# Nanobody variants against a Rho termination factor N-terminal domain-containing protein

The target is a Rho termination factor N-terminal domain-containing protein: MSKDLSDSRNRKRLKKSSFALPEQEKYPIPDIEHARNALARVAQHGSEAEKQKVRAAVEKKYPSLKKDD

The starting nanobody, numbered sequentially along its chain: EVQLVESGGGVVQPGRSLRLSCAASGFTFSHYIMHWVRQAPGKGLEWIGWIFNDDISNYNPSLKSLVTISRDDSTNTLYLQMNSLRAEDTAIYYCARPAYMLRETDLKYWGKGTLVTVSS

The predicted pose of the binder on its target:
């Protein structure tokens, strides 16, 4: 199972490339389930700029999450 | 084809509760954020809220205390629980799906709606 990324110690061990917004270390996407949650969380709380960036990052890393099956 | 069919509407007394259902087909239901929207007589559309899962949802702040949205991905069904209903909650209630999975905007597919009338 993936690590509990809500624990701040676990988040600090992640490389910046594991985040959809690497410079801010926001929206961890180390696996596809975290990427699904990141998309839903940015829809819930993110600015329009954050939504665009997170969506682009997730679609690049997990192409199966592109729109429409 | 994408289909959304609402049900459960009818006449209900003020102060009572009502649960609406939305049966979804023609797409992978679990991949989409789903919305409830209502339209009172002579008024514009009023967004109620959306749900991705039990942990991630968003509500119209004006309606948050009245409503709860849930879903059952095993039966492709979206639910709207409404409590303490008032006359101003009389409306046609629609479920809607965005154009893109895991996006909350651009509601492309709509059901035909189910009428709820709150009246003594």
């Amino acid at each position: 199972m993936s690590k509990d990324l809500s624990d701040s110690r676990n988040r600090k061990r992640l490389k910046k490339s594991s985040f959809a917004l690497p410079e801010q270390e926001k929206y961890p996407i180390p696996d596809i389930e975290h990427a699904r949650n990141a998309l839903a969380r940015v829809a819930q709380h993110g600015s329009e700029a954050e939504k665009q960036k997170v969506r682009a990052a997730v679609e690049k890393k997990y192409p199966s999450l592109k729109k429409d099956d | 084809e994408v289909q959304l069919v609402e049900s459960g509407g009818g006449v209900v007394q003020p102060g009572r509760s009502l649960r609406l259902s939305c049966a979804a087909s023609g797409f992978t239901f679990s991949h989409y954020i789903m919305h409830w929207v209502r339209q009172a007589p002579g008024k514009g559309l009023e967004w109620i809220g959306w749900i991705f899962n039990d942990d991630i949802s968003n509500y119209n702040p004006s309606l948050k205390s009245l409503v709860t949205i849930s879903r059952d991905d095993s039966t492709n069904t979206l639910y709207l629980q409404m409590n303490s209903l008032r006359a101003e909650d009389t409306a046609i209630y629609y479920c809607a799906r965005p154009a893109y999975m895991l996006r909350e905007t651009d509601l492309k597919y709509w059901g035909k709606g189910t009428l709820v009338t709150v009246s003594s």

All structures and outcomes here come from computation, not from experimental measurement.

## CDR2 and CDR3 position 100

The F52Y variant is predicted to bind more tightly than the starting design. This CDR2 ring rests against target A40 with or without the hydroxyl, so the contacts do not explain the gain. Y52 enters the parent sequence, the best design so far and the basis for the next variant.

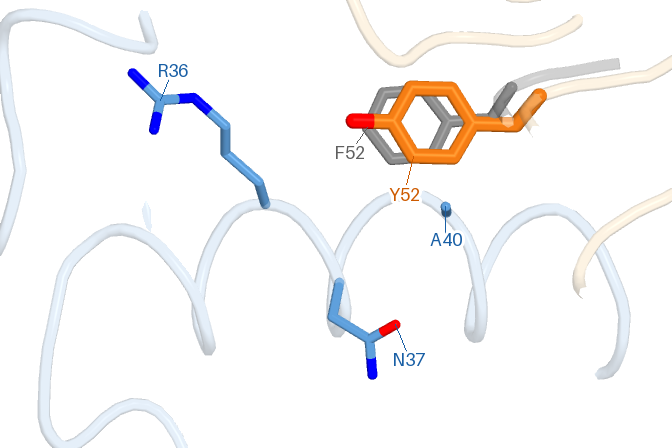
F52Y near target R36, N37 and A40, with the old side chain gray, the new one orange and target residues blue. The close-ups each come from a single predicted structure, whose polar contacts are dashed; the text counts only contacts that most of the models share.

Y100E leaves the modelled hold on the target far looser. Binder Y100, in CDR3, has no consistent partner, yet with glutamate the nanobody cannot be placed reliably. One possible reason is repulsion from the target's acidic tail, D68 and D69. The parent sequence keeps tyrosine.

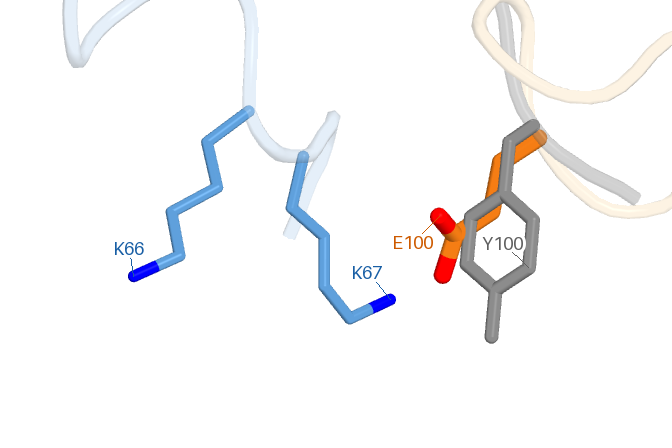
Y100E overlaid on the parent's pose, near target K66 and K67.

Predicted binding after Y52V/I56D is much weaker, and the pair is dropped. In the parent, binder Y52 meets target A40, while I56 lies against target A40, R41 and Q44. The variant has no dependable binding geometry. Both replacements plausibly remove nonpolar cover from this helical patch, but their effects cannot be separated.

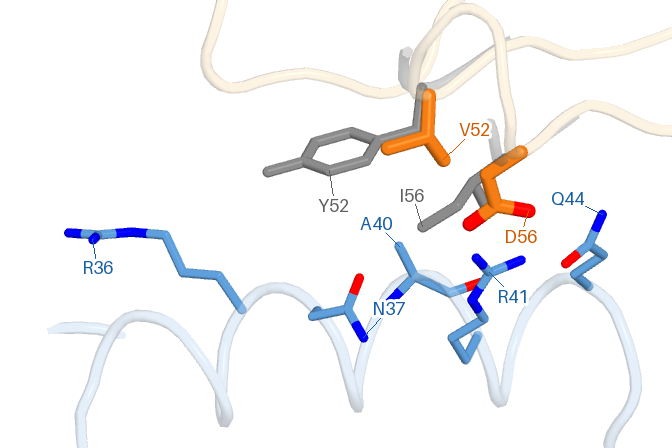
Y52V/I56D superimposed on the parent's pose, with target R36, N37, A40, R41 and Q44.

The I56D/Y100A variant shows far poorer computed binding and is also discarded. Aspartate might seem a natural partner for target R41, but no convincing complex forms. Putting a charge where isoleucine covers target A40 may be costly, although losing the ring at binder position 100 could matter too.

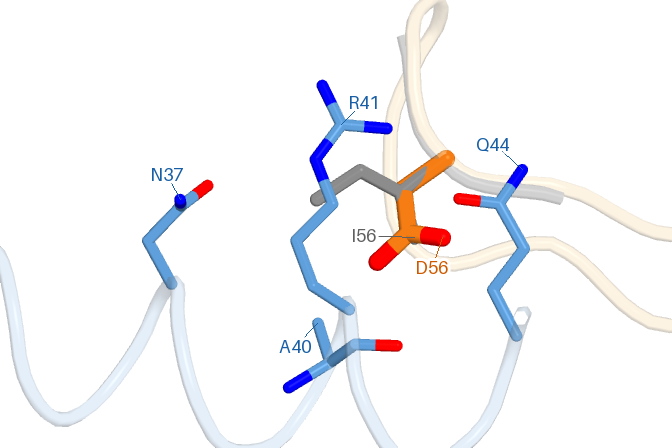
I56D laid onto the parent's pose, beside target N37, A40, R41 and Q44.

## Around target A40, A43 and Q44

The I33F/N58K variant is expected to bind more tightly than the parent sequence. In CDR1, I33 only grazes target A43, whereas F33 sits against both A40 and A43. Alanines leave a shallow nonpolar surface on a helix, which probably suits a broad ring. In CDR2, N58 brushes target Q44, and K58 brushes A43 as well. Neither replacement is tested alone, and both are carried forward.

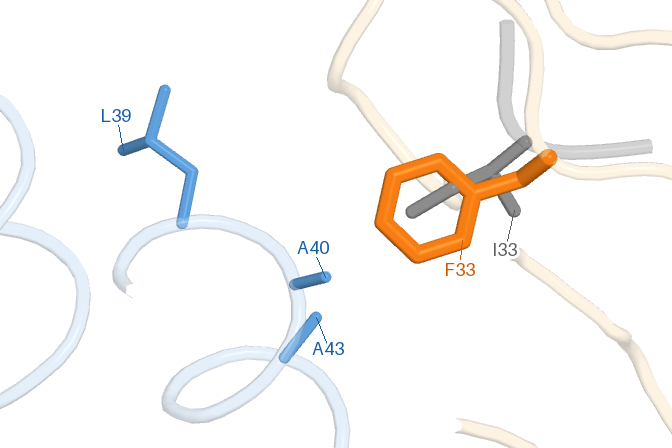
I33F beside target L39, A40 and A43.

F33L/Y100W leaves the predicted hold about as it was. Binder L33 retains only a faint touch on target A43, while W100 leans on target K67, as Y100 now does in the parent. Binder K58 gains a hydrogen bond to the backbone of target Q44. Gains may be masking a loss at position 33, and the parent sequence stays.

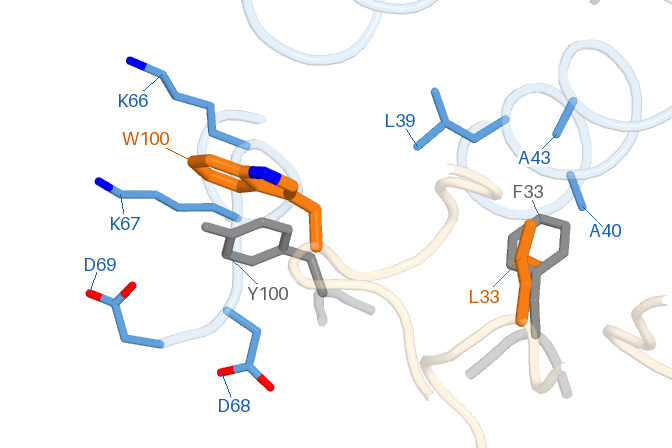
F33L/Y100W with target L39, A40, A43 and K66 through D69.

Modelled binding after W50G is much weaker, so tryptophan stays. This CDR2 side chain covers target A43 and Q44, and without it the nanobody finds no reliable placement. The likely cause is the loss of its large contact surface, perhaps compounded by glycine's flexibility.

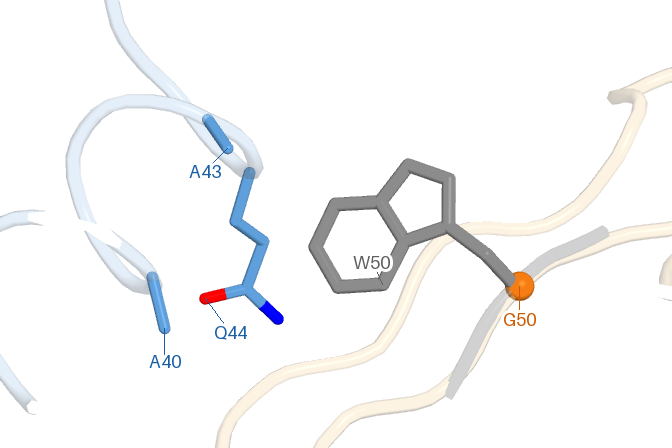
W50G overlaid on the parent's pose, near target A40, A43 and Q44.

The D55Y/I56W variant shows far poorer predicted binding and is set aside. Binder D55 has a backbone hydrogen bond to target R41, whereas Y55 makes no lasting contact. Binder W56 still meets target A40 and R41 but trades Q44 for N37. Farther off, binder H31 gains a hydrogen bond to target R36, and binder R103 loses its salt bridge to target E59. These distant changes suggest that the added bulk shifts the whole nanobody.

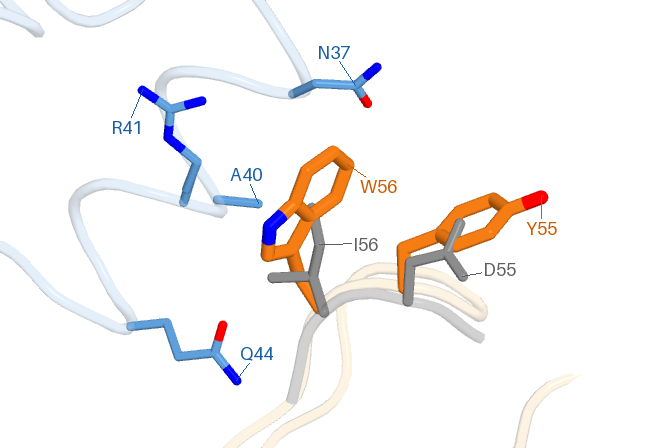
D55Y/I56W with target N37, A40, R41 and Q44.

The W50P variant is computed to bind far less tightly than the parent sequence and is not kept. As with glycine, the ring over target A43 and Q44 is gone and no trustworthy complex emerges. Proline may also distort the backbone, but the missing tryptophan is the simplest explanation for both results.

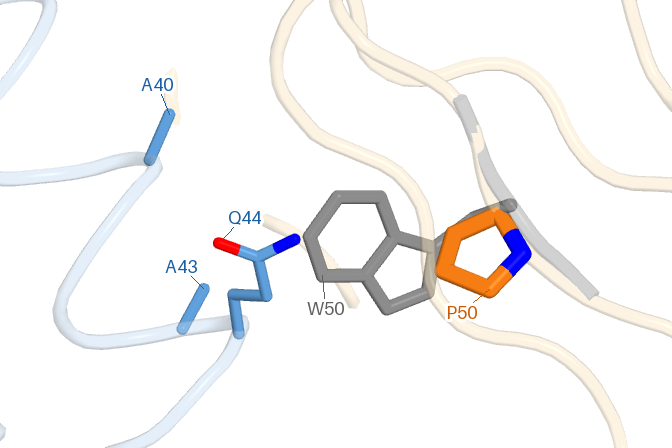
W50P superimposed on the parent's pose, beside target A40, A43 and Q44.

## CDR3 and its CDR2 neighbours

D54E/T105N leaves the expected hold essentially unchanged, and neither replacement is adopted. CDR2 position 54 has no steady partner with either acid, and CDR3 position 105 acquires only a glancing contact with target R55. Both appear peripheral enough to accept mild changes.

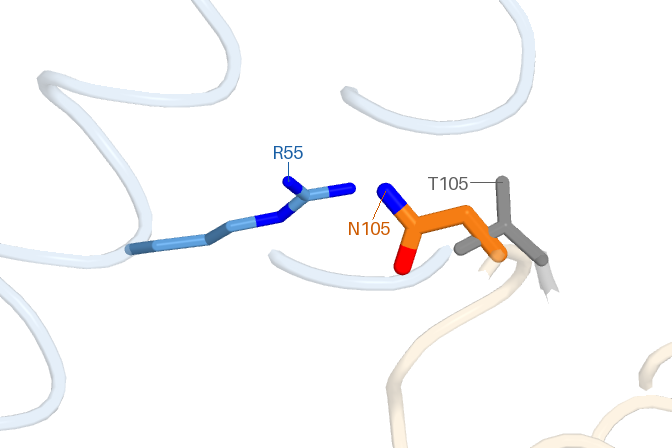
T105N near target R55.

Computed binding after I56D/L102V is much weaker, with no well-defined complex, so the parent sequence stands. Binder L102 normally nestles among target R36, L39 and L65, which the shorter valine may struggle to reach. However, I56D also alters the contact with target A40, R41 and Q44, and every variant carrying it fares badly, so valine cannot be blamed on this evidence.

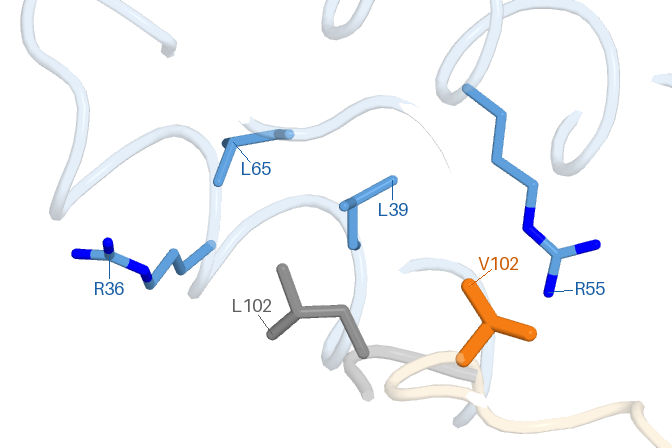
L102V laid onto the parent's pose, with target R36, L39, R55 and L65.

The Y100F variant shows roughly unchanged binding in the prediction and is not retained. Binder Y100 lies along target K67, whereas F100 just skims target D68. Neither the hydroxyl nor that lysine contact seems to contribute much.

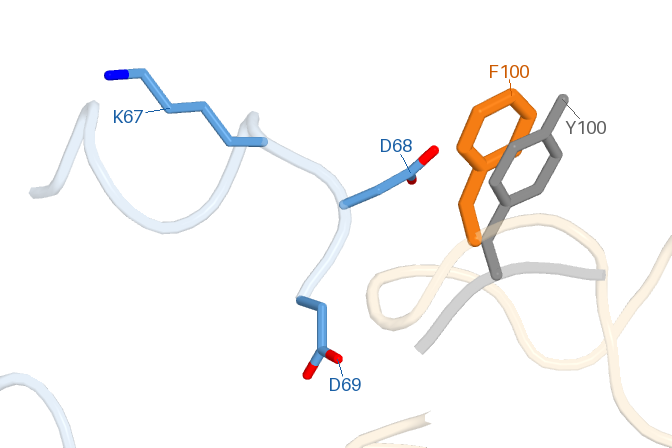
Y100F beside target K67, D68 and D69.

The W50L/E104W variant is predicted to bind far less tightly than the parent sequence and is rejected. Binder E104 touches target A43 and forms salt bridges with target K51 and R55, which tryptophan cannot supply. Leucine at binder position 50 also offers less surface to target A43 and Q44. Either loss could explain why the variant has no reliable docking arrangement.

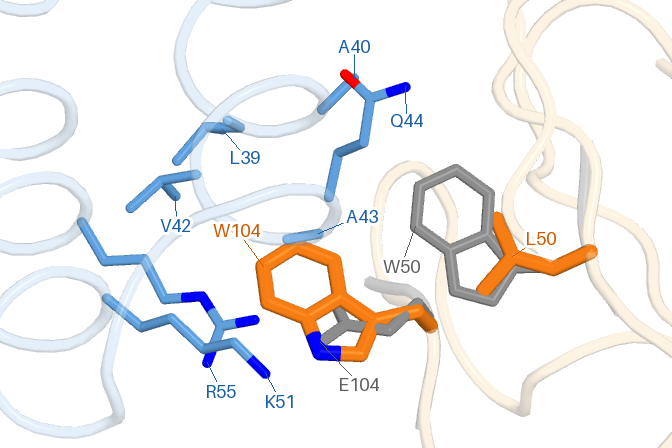
W50L/E104W overlaid on the parent's pose, with target L39, A40, V42, A43, Q44, K51 and R55.

## The target's tail and the R36 to R41 stretch

Y52F/Y100K tightens the modelled hold, and this variant becomes the parent sequence. Binder position 52 stays against target A40, while position 100 gives up target K67 for a light touch on D68. Binder T28 and H31 gain hydrogen bonds to target D69, and binder M101 picks up target K67. Closer engagement of the tail may explain the gain, but neither replacement can claim it alone, and tyrosine was favored at position 52 in the starting background.

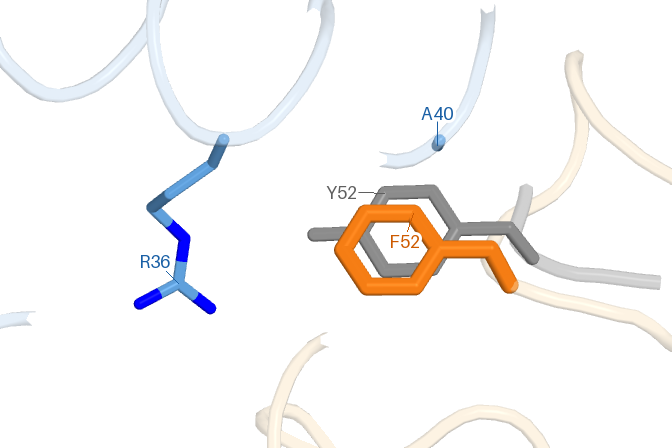
Y52F near target R36 and A40.

Predicted binding after F52L is weaker, so phenylalanine stays. Leucine still reaches target A40, but binder F33 loses target A40, binder I56 loses target R41, and binder M101 loses target L65. Binder R103 gains contact with target E59 and a hydrogen bond to the target L65 backbone, apparently too little to compensate. The ring may help seat the surrounding side chains.

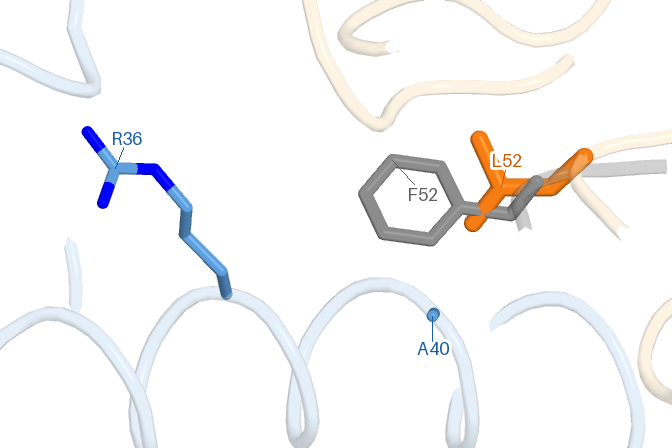
F52L beside target R36 and A40.

The K100V variant shows about the same computed binding, and the parent sequence keeps lysine. Both side chains only brush target D68. This argues against a need for positive charge at binder position 100, however attractive lysine looks beside an acidic tail.

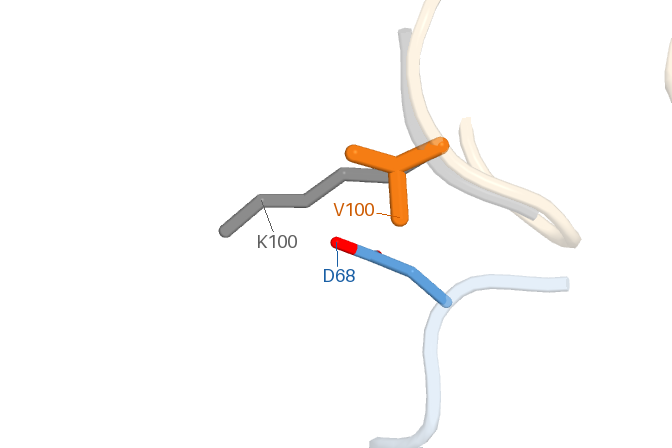
K100V near target D68.

The L102Y variant is expected to bind about as tightly as the parent sequence. Tyrosine preserves the contacts with target R36, L39 and L65 and adds a hydrogen bond to R36, while binder T28 and H31 lose theirs to target D69. The site seems to have room for a ring, with gains and losses perhaps cancelling. Leucine stays.

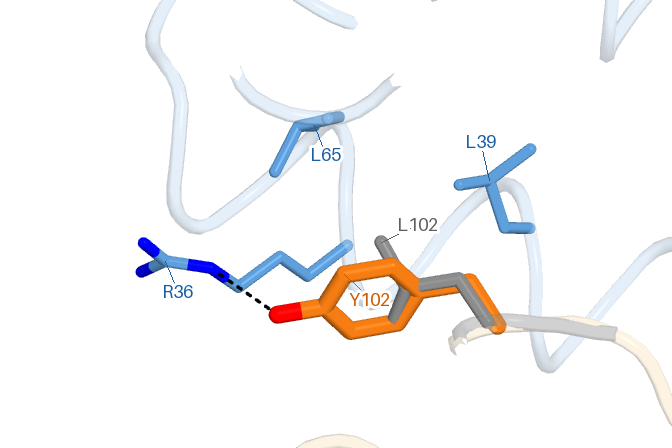
L102Y among target R36, L39 and L65.

A99S/K100F leaves the predicted hold much as it was and is not carried forward. Binder A99 and K100 both graze target D68. In the variant, S99 has no steady partner and F100 rests on target K67. Binder F52 gains contact with target R36, but the CDR1 hydrogen bonds to target D69 disappear, again with no clear net cost.

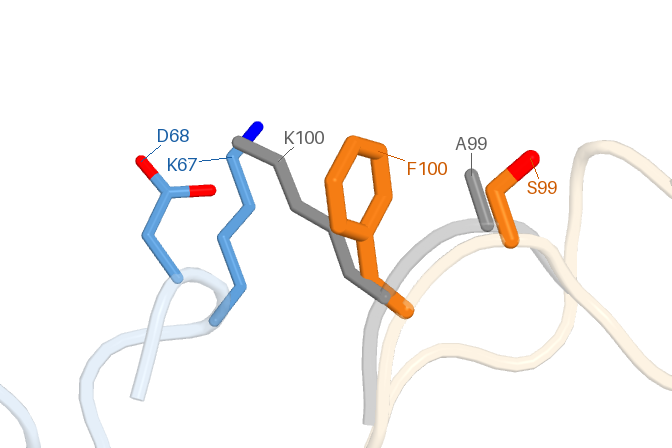
A99S/K100F with target K67 and D68.

Modelled binding after F52Q/D55W is much weaker, and the pair is dropped. Binder Q52 still meets target A40, binder position 55 shifts its faint contact from target R41 to Q44, and binder H31 loses its hydrogen bond to target D69. These modest changes hardly explain so large a drop. Losing the ring at 52 or adding bulk at 55 would each fit the earlier variants.

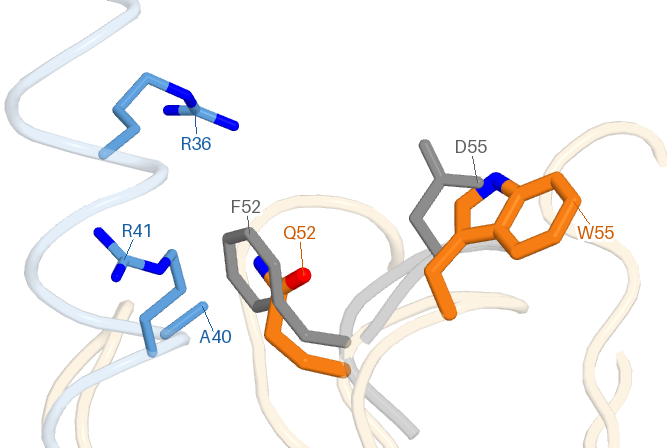
F52Q/D55W near target R36, A40 and R41.

## The whole interface

The best design overall comes from the Y52F/Y100K variant: EVQLVESGGGVVQPGRSLRLSCAASGFTFSHYFMHWVRQAPGKGLEWIGWIFNDDISKYNPSLKSLVTISRDDSTNTLYLQMNSLRAEDTAIYYCARPAKMLRETDLKYWGKGTLVTVSS

Because position 52 returns to phenylalanine, it differs from the start by I33F/N58K/Y100K. Its predicted binding is far better than that of the starting design, and its interface is modelled with moderate confidence.

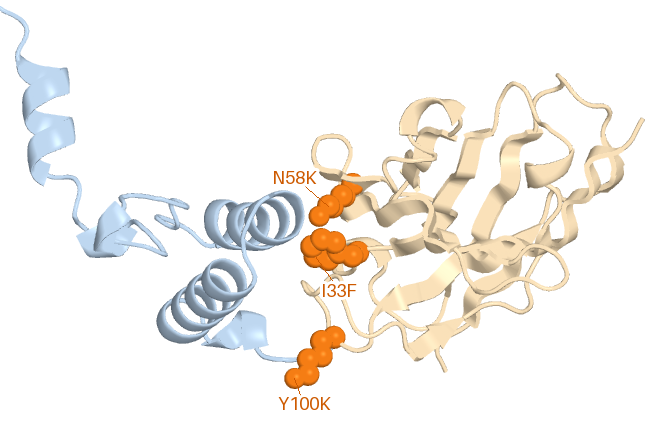
The final complex, with the target pale blue, the binder pale orange and side chains that differ from the start as orange spheres.

The predictions favor aromatic and nonpolar cover over the target's helical A40, A43 and Q44 patch. On the binder, that means tryptophan at 50, phenylalanine or tyrosine at 52, isoleucine at 56, and F33 together with K58. The backbone of binder S57 adds a hydrogen bond to target Q44.

In CDR3, the favored designs put M101 against target L65 and K67, and leucine or tyrosine at 102 against target R36, L39 and L65. They also pair binder R103 with target E59 and binder E104 with target K51 and R55, although no variant isolates these salt bridges. Binder position 100 accepts lysine, valine or an aromatic ring, and the CDR1 hydrogen bonds to target D69 appear exchangeable for other contacts.

The predictions disfavor glycine or proline at binder position 50, leucine at 52 and glutamate at 100. On the less direct evidence of paired replacements, they also argue against valine or glutamine at 52, aspartate at 56, bulky rings at 55 or 56, and giving up the acid at 104.